# Substitutions in a minibinder against a DUF2383 domain-containing protein

The target is a DUF2383 domain-containing protein from Salinimicrobium.

Target sequence: MNSHNLKTKQLQLLIEDNFLVAKHCRKTMETIAEVSLRYYFQKLAAKRSQFAMELGTQLNALGGKNPYVPTSTFEKRWSDISEENKLKNVRKSLKLYKQSTRNYKRALSYINDGCCREILIRHKAHFARTVPELKALKNLIKEKQEKAKGQGSHAEIE

Starting binder sequence: MTERERRLREIAEQMTPRSRKAFLSALVDGQGQEATRRLAYGDDASESEPARDEMREAAPDGELSEEDQFSLFDALLPLYKEDRAAA

The two are predicted to dock like this:
């Protein structure tokens, strides 16, 4: 298809991705009792919603239509507050952030105009900072759960 | 950034990698006040004296508000991530 249609299609996909991840982060926040983790996921949700709105402005300037927001990827069986669901939801957040990084890399192969490209690069910088943080949180929570299983003290992993 | 946020960030930077992990783990478990008291008034000889002194000034009663706990969490998480990458 022509390059204009490819650009607008990519922007629509990224807008959908940002809204889905924001929704997941808000639902993850709802499964977490600990205040610092709740604030962390609230911050991520707000940031991803802002990204969707910024891309929507670019899409509108190109004459494209905002996409239908797809169904949440948050699984209902992980909605109860529990340590097991906390880990599962953090793992899903990490997976979604890695997918966002790949989606933005793909979109940048079709999008060359300077203004839109600068926005995508700024969003990718947020993913580059956040993915290692989510990995660290995942590992921290996983280590804690392994100790709680009563397998004796596992060797201290450093 | 407020002066309080800056002081909490400096505490995180002055902590040992082991202490950062322990404190972050406590915050993740809802045990932030226990971790605060341990840093400020505990007897762990391996802990950074500047970090301990700064925590005593920031939380003389051994307690941090929820906002302060998150400010410390936000400072600790990227440092812990870097600590893991270096290991």
């Amino acid at each position: 298809m022509n390059s204009h249609n490819l650009k607008t299609k990519q922007l629509q996909l990224l807008i959908e991705d940002n809204f889905l991840v924001a929704k997941h982060c808000r639902k993850t926040m709802e499964t977490i009792a600990e205040v610092s983790l709740r604030y962390y996921f609230q911050k991520l949700a707000a940031k991803r919603s802002q990204f969707a709105m910024e891309l929507g402005t670019q899409l509108n300037a190109l004459g494209g239509k905002n996409p239908y927001v797809p169904t949440s990827t948050f699984e209902k069986r992980w909605s109860d507050i529990s340590e097991e669901n906390k880990l599962k939801n953090v793992r899903k957040s990490l997976k979604l952030y890695k997918q966002s990084t790949r989606n933005y890399k793909r979109a940048l192969s079709y999008i060359n105009d300077g203004c839109c490209r600068e926005i995508l690069i700024r969003h990718k910088a947020h993913f580059a900072r956040t993915v290692p943080e989510l990995k660290a949180l995942k590992n921290l929570i996983k280590e804690k759960q392994e100790k709680a299983k009563g397998q004796g003290s596992h060797a201290e992993i450093e | 950034m407020t002066e309080r946020e800056r002081r909490l960030r400096e505490i995180a930077e002055q902590m040992t990698p082991r202490s950062r992990k322990a404190f972050l783990s406590a915050l993740v478990d809802g045990q932030g006040q226990e971790a605060t008291r341990r840093l400020a008034y505990g007897d762990d000889a391996s802990e950074s004296e500047p970090a301990r002194d700064e925590m005593r000034e920031a939380a003389p009663d051994g307690e941090l508000s929820e906002e302060d706990q998150f400010s410390l969490f936000d400072a600790l998480l990227p440092l812990y991530k870097e600590d893991r990458a270096a290991a």

All structures and outcomes described here were predicted by computation, and none was measured in an experiment.

Step 1. The starting binder received isoleucine in place of Leu27, which grazed target Glu34 and Ser36, and valine in place of Tyr80, which lay against target Ala136 and Leu140. Predicted affinity was lower, so the start remained the running best. Ile27 made the same faint contacts, but Val80 had no lasting partner, probably because it was too short to reach the target.

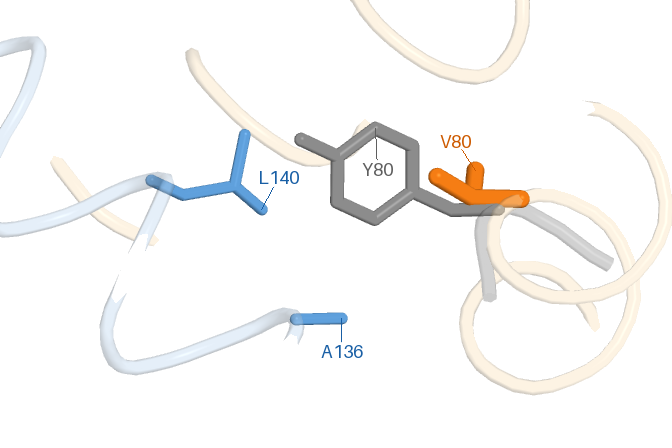
Valine in place of Tyr80 near target Ala136 and Leu140, with the old side chain gray, the new one orange and target residues blue. In every panel, a dashed line is a polar contact in that particular model; a bond that most other predictions lack is treated as absent in the text.

Step 2. Phenylalanine went in place of Lys21, which touched target Leu140 and formed a salt bridge with Glu143. Asparagine went in place of Val28, which met target Leu37 and Ile141 and hydrogen-bonded through the backbone to Lys86. The pair was predicted to be strongly deleterious. Phe21 kept Leu140 but lost the bridge, while Asn28 traded Ile141 for Leu140 and added a hydrogen bond to Lys86. That bond may have been poor compensation for putting a polar amide among hydrophobic side chains.

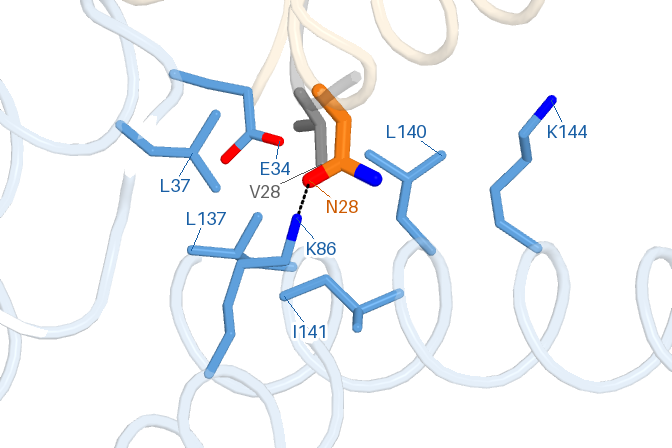
Asparagine in place of Val28, with target Leu37, Lys86, Leu140 and Ile141.

Step 3. Phenylalanine was tried in place of both Ser25, which touched target Leu140, and Leu27, at the fringe of target Glu34 and Ser36. These substitutions were expected to hurt badly. Phe25 reached target Leu140, Glu143 and Lys147, and Phe27 met Ser36, but binder Lys21 lost Leu140 and binder Phe70 lost Ser36. The bulky rings may have displaced existing contacts.

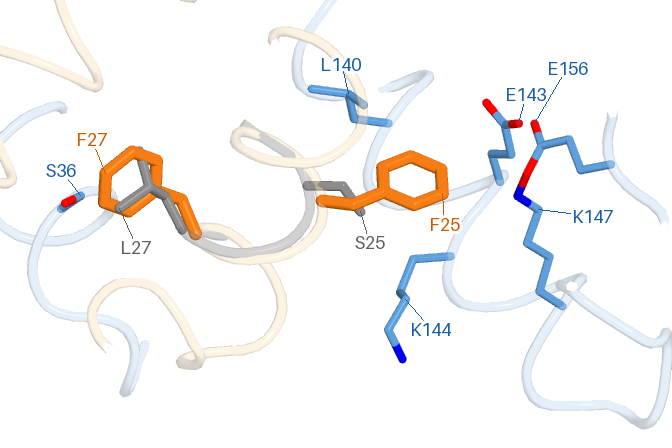
Phenylalanine in place of Ser25 and Leu27, with target Ser36, Leu140, Glu143 and Lys147.

Step 4. Next came glutamate in place of Asp74, the salt-bridge partner of target Lys43, and leucine in place of Arg84, which rested on target Ala136 and Asn139. Predicted affinity was higher, and this variant became the running best. Glu74 kept the bridge, while Leu84 only brushed Ala136. The contacts did not explain the gain, although glutamate generally suits a helix better than aspartate and has a longer reach.

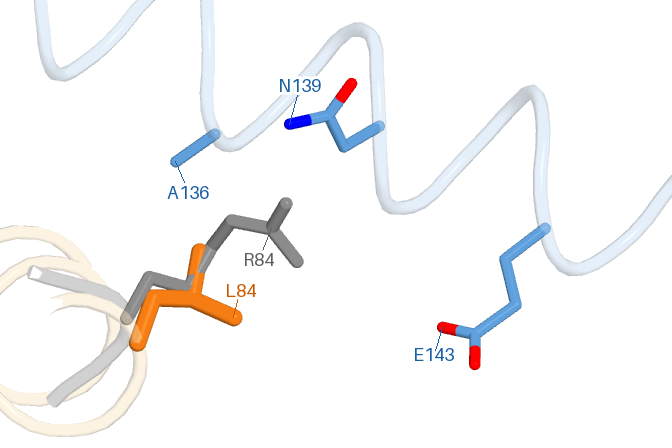
Leucine in place of Arg84, with target Ala136, Asn139 and Glu143.

Step 5. This step put asparagine in place of Phe70, which covered target Ser36, Tyr39, Tyr40 and Lys43, and phenylalanine in place of Leu77, which sat against target Tyr40, Glu133 and Leu137. Predicted affinity was much lower. Asn70 retained only Tyr39. Phe77 kept its partners, but binder Phe73 lost target Leu37 and Leu137. Reduced hydrophobic cover at 70 or crowding at 77 could have outweighed a new hydrogen bond from binder Glu74 to target Tyr39.

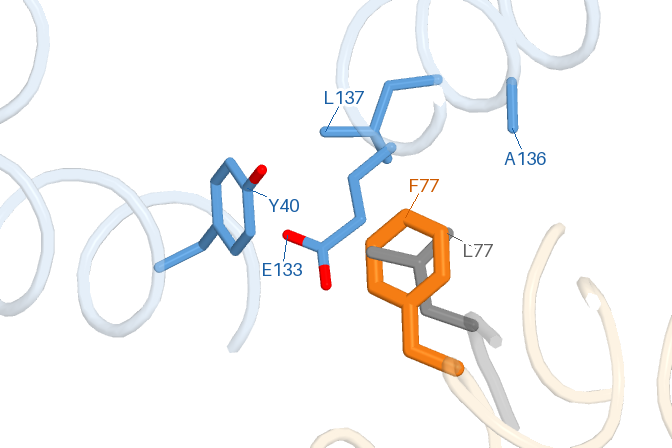
Phenylalanine in place of Leu77, with target Tyr40, Glu133 and Leu137.

Step 6. Proline was introduced in place of Leu24, a contact for target Leu140, with tyrosine in place of Phe70, which lay across target Ser36, Tyr39, Tyr40 and Lys43. The combination was predicted to be highly deleterious. No reliable bound arrangement emerged. Proline probably disturbed the binder's second helix, so the effect of the added hydroxyl at 70 remained unknown.

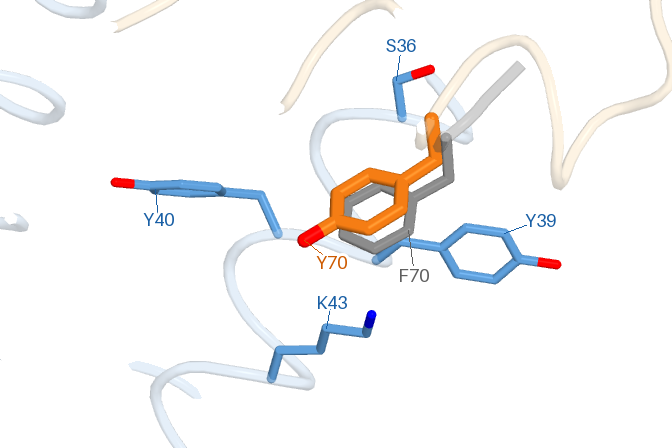
Tyrosine in place of Phe70, with target Ser36, Tyr39, Tyr40 and Lys43.

Step 7. The substitutions were serine in place of Gly30, a loop residue skimming target Glu34, and glutamine in place of Phe70, on the patch around target Tyr39 and Tyr40. Together they were expected to hurt severely. Again the binder could not be placed with confidence. A polar amide may have suited that aromatic patch poorly, or the loop may have needed glycine's flexibility.

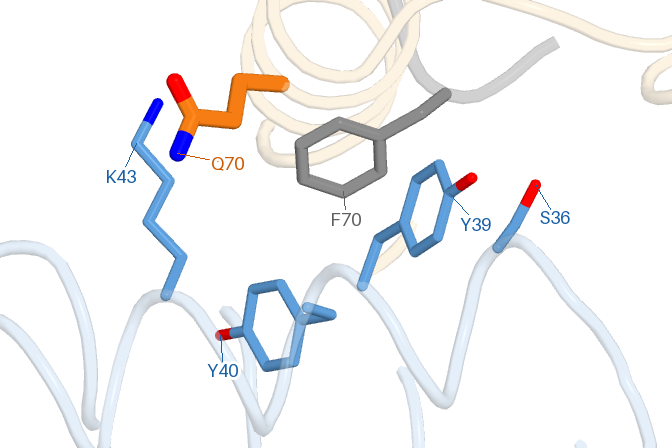
Glutamine in place of Phe70, overlaid on the earlier design's pose, with target Ser36, Tyr39, Tyr40 and Lys43.

Step 8. Arginine went in place of Glu63, a loop residue with no regular target partner, and leucine in place of Lys81, which touched target Pro132. This pair was predicted to be beneficial and was carried forward with Glu74 and Leu84 as the running best. Arg63 stayed clear of the target, while Leu81 lay against both Pro132 and Glu133. A nonpolar side chain plausibly suited the proline ring better. The gain came even though binder Asp29 lost its salt bridge with target Lys144 and approached the like-charged Glu34.

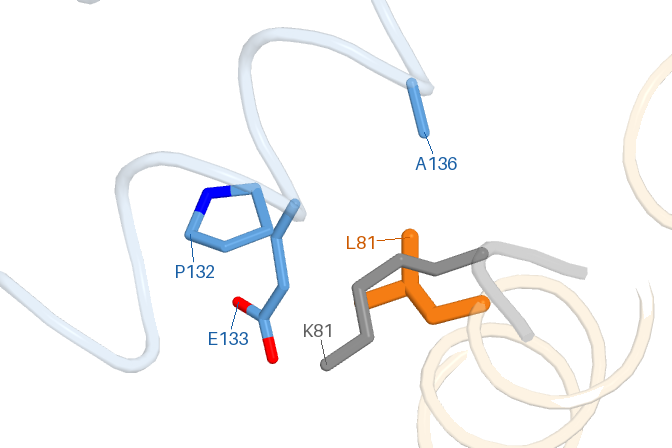
Leucine in place of Lys81, with target Pro132, Glu133 and Ala136.

Step 9. The running best was given aspartate in place of Ser25, now only lightly touching target Leu140 and Lys144, and phenylalanine in place of Leu77, seated against target Tyr40, Glu133 and Leu137. Predicted affinity fell sharply, and the modelled complex was too uncertain to interpret. Phe77 had also featured in step 5, which suggested that a rigid ring fitted poorly there, though a charge beside Leu140 could also have been costly.

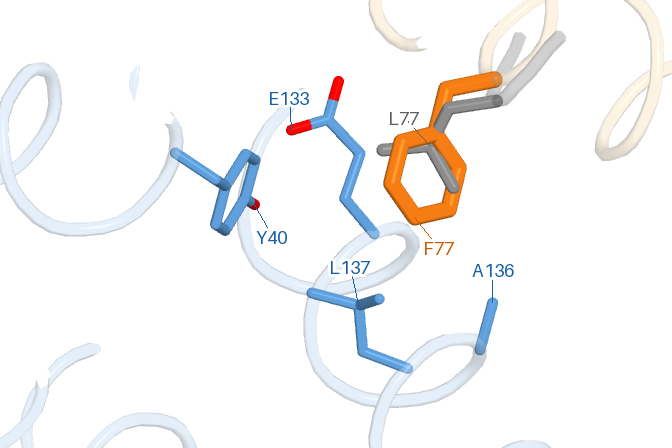
Phenylalanine in place of Leu77, with target Tyr40, Glu133, Ala136 and Leu137.

Step 10. Glutamine in place of Leu24, which leaned on target Leu140, was combined with isoleucine in place of Leu27, marginally in contact with target Glu34 and Ser36. The result was a far lower predicted affinity. Both positions kept their partners, so the contacts alone gave no explanation. Glutamine may have been too polar for Leu140, and isoleucine's branching may have strained the helix.

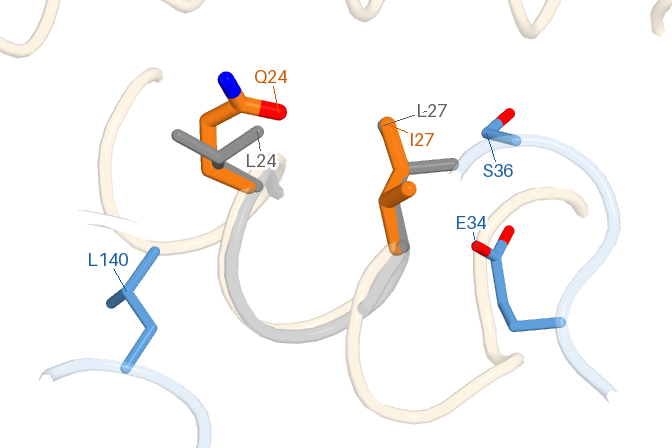
Glutamine in place of Leu24 and isoleucine in place of Leu27, with target Glu34, Ser36 and Leu140.

Step 11. Leucine was put in place of Phe73, which spanned target Ser36, Leu37, Tyr40 and Leu137, and arginine in place of Leu77, which shared Tyr40 and Leu137 and also touched Glu133. This was predicted to be very deleterious, and no dependable binding position was found. Shrinking one side chain and charging its neighbor probably undermined the hydrophobic center of the interface.

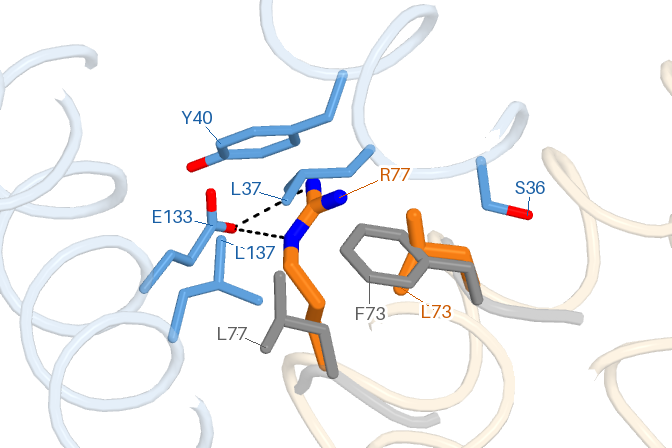
Leucine in place of Phe73 and arginine in place of Leu77, with target Ser36, Leu37, Tyr40, Glu133 and Leu137.

Step 12. This variant carried isoleucine in place of Phe73, the ring against target Ser36, Leu37, Tyr40 and Leu137, and histidine in place of Tyr80, the ring against target Ala136 and Leu140. It was expected to hurt binding greatly. Ile73 held only Ser36, and His80 scarcely reached Ala136. Both smaller side chains apparently left hydrophobic target surface uncovered.

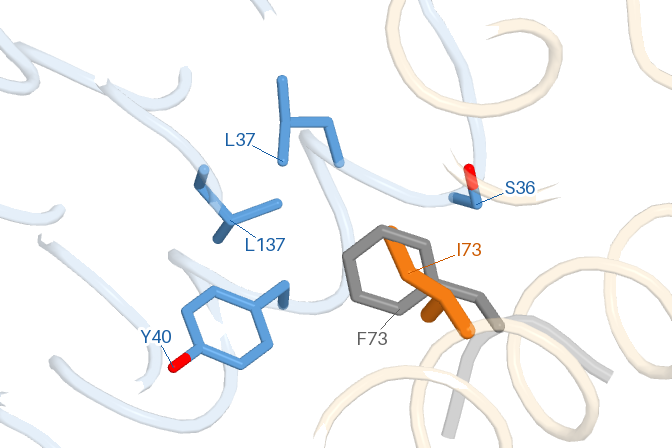
Isoleucine in place of Phe73, with target Ser36, Leu37, Tyr40 and Leu137.

Step 13. Leucine went in place of Asp29, which touched target Lys144 and lay near the acidic Glu34 and Glu83. Proline went in place of Glu74, the partner of target Lys43. Predicted affinity was markedly lower. Leu29 kept Lys144 and removed the like-charge pairing, but Pro74 lost the salt bridge, and binder Phe70 came away from target Ser36, Tyr40 and Lys43. Proline likely distorted the binder's fifth helix, masking any benefit at 29.

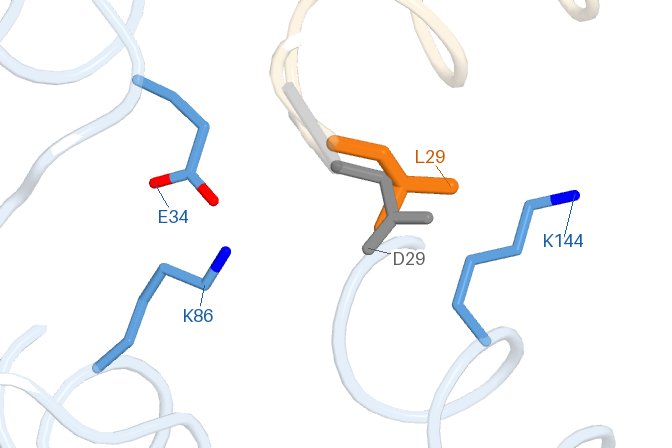
Leucine in place of Asp29, with target Glu34, Lys86 and Lys144.

Step 14. Valine in place of Phe73, which contacted target Ser36, Leu37, Tyr40 and Leu137, accompanied lysine in place of Glu74, which bridged to target Lys43. A strongly deleterious effect was predicted. Val73 merely brushed Ser36 and Tyr40, while Lys74 lay against Tyr40 and bridged to target Glu133 instead. Binder Val28 also lost its backbone hydrogen bond to target Lys86. The new charge pair apparently could not offset these losses.

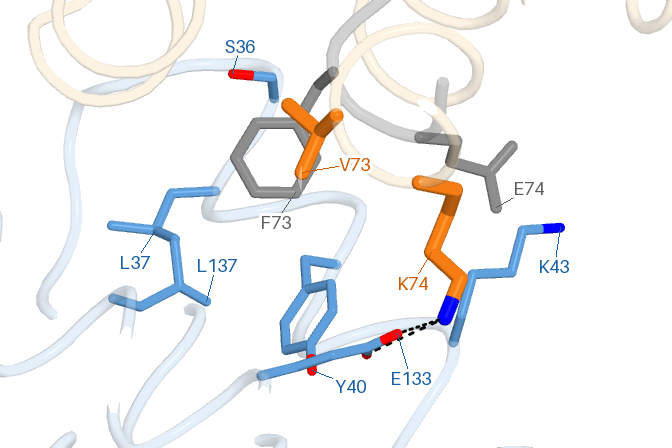
Valine in place of Phe73 and lysine in place of Glu74, with target Tyr40, Lys43, Glu133 and Leu137.

Step 15. Alanine was placed in the loop in place of Gly42, and glutamate returned in place of Arg63; neither old residue had a persistent target contact. The pair was predicted to be neutral, so the running best kept Gly42 and Arg63. The new residues also stayed off the target. Since reverting 63 seemed to cost little, Leu81 was the likelier source of the gain in step 8.

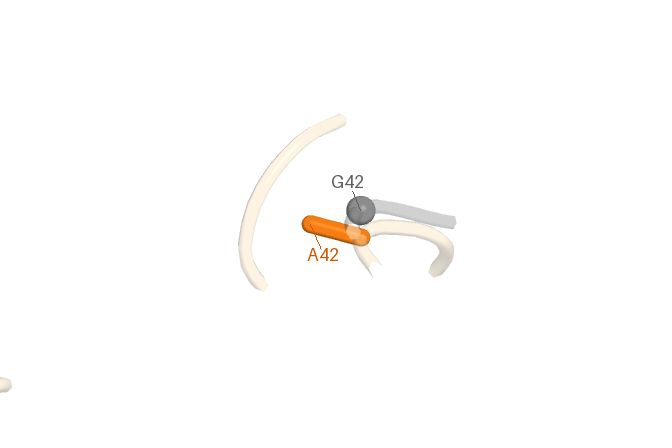
Alanine in place of Gly42, with no target residue near enough to show.

Step 16. Histidine was tested in place of Asp29, beside target Lys144, Glu34 and Glu83, with methionine in place of Phe73, against target Ser36, Leu37, Tyr40 and Leu137. Predicted affinity dropped steeply. His29 kept Lys144 without the like-charge pairing, and Met73 retained every partner except Leu37. A flexible chain may have filled this site less snugly than a flat ring, though His29 could have shared the blame.

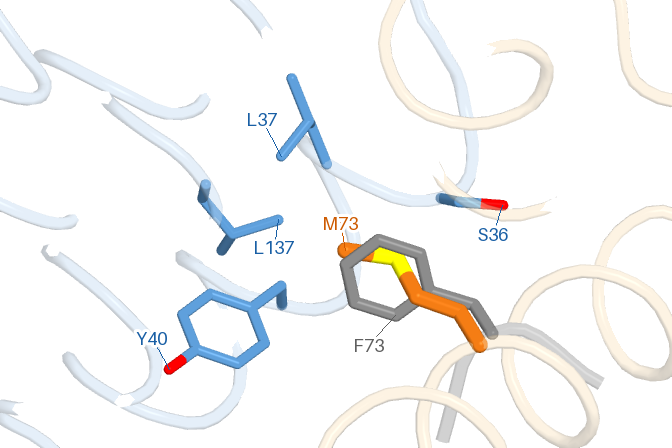
Methionine in place of Phe73, with target Ser36, Leu37, Tyr40 and Leu137.

Step 17. The binder received isoleucine in place of Ser25, which grazed target Leu140 and Lys144, and methionine in place of Tyr80, which covered target Ala136 and Leu140. The substitutions were expected to hurt. Both new residues touched Leu140, but Met80 missed Ala136, and binder Leu24 lost Leu140. Isoleucine may have crowded its neighbor, while methionine lacked tyrosine's breadth.

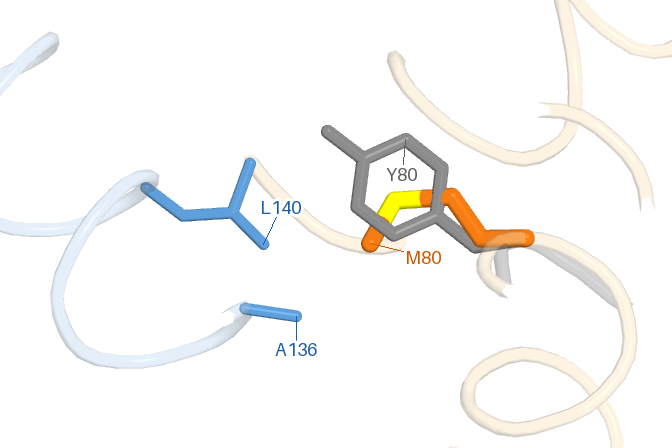
Methionine in place of Tyr80, with target Ala136 and Leu140.

Step 18. Isoleucine went in place of Phe70, which met target Ser36, Tyr39, Tyr40 and Lys43, and methionine in place of Leu77, which met target Tyr40, Glu133 and Leu137. Predicted affinity was about unchanged, and the running best stood. Ile70 shifted to target Val35 and Tyr39, Met77 kept Glu133 and Leu137, and binder Gln69 gained a backbone hydrogen bond to target Ser36. Staying nonpolar without adding bulk may have made these substitutions tolerable.

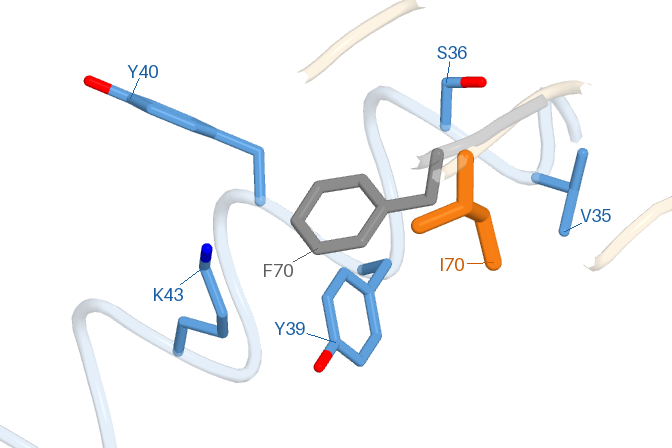
Isoleucine in place of Phe70, with target Val35, Ser36, Tyr39, Tyr40 and Lys43.

The best design overall came from step 8 and differed from the start by Arg63, Glu74, Leu81 and Leu84. Its interface was modelled with confidence, and its predicted affinity was much higher than that of the start.

Final binder sequence: MTERERRLREIAEQMTPRSRKAFLSALVDGQGQEATRRLAYGDDASESEPARDEMREAAPDGRLSEEDQFSLFEALLPLYLEDLAAA

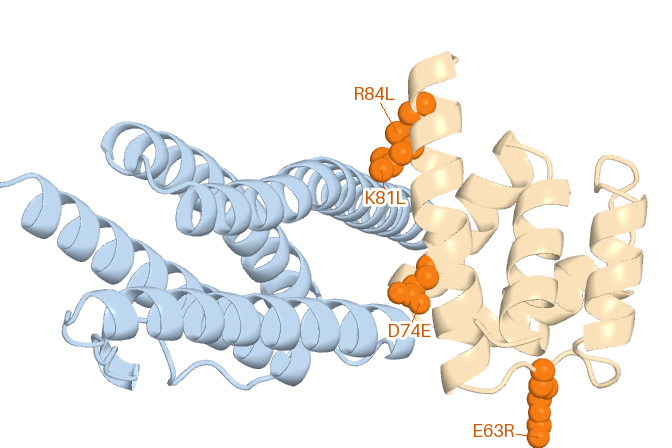
The final complex, with the target pale blue, the binder pale orange and side chains that differ from the start as orange spheres.

For this target, the predictions favored a hydrophobic face built from the binder's second and fifth helices, although paired substitutions left individual contributions uncertain. They favored phenylalanine at binder position 73, against target Leu37, Tyr40 and Leu137, and tyrosine at 80, across Ala136 and Leu140; every variant that changed either ring had lower predicted affinity. Position 70 suited phenylalanine or isoleucine against target Tyr39, and 77 suited leucine or methionine against Leu137, with the alternatives tested only together. Binder Leu24 and Val28 supplied nonpolar contact with target Leu140, Leu37 and Ile141.

Around this center, the predictions favored binder Glu74 opposite target Lys43, Lys21 opposite Glu143, Leu81 against Pro132 and a small serine at 25. They argued against helical prolines, polar residues at 24, 28 or 70, a ring or a charge at 77, and smaller side chains at 73 or 80.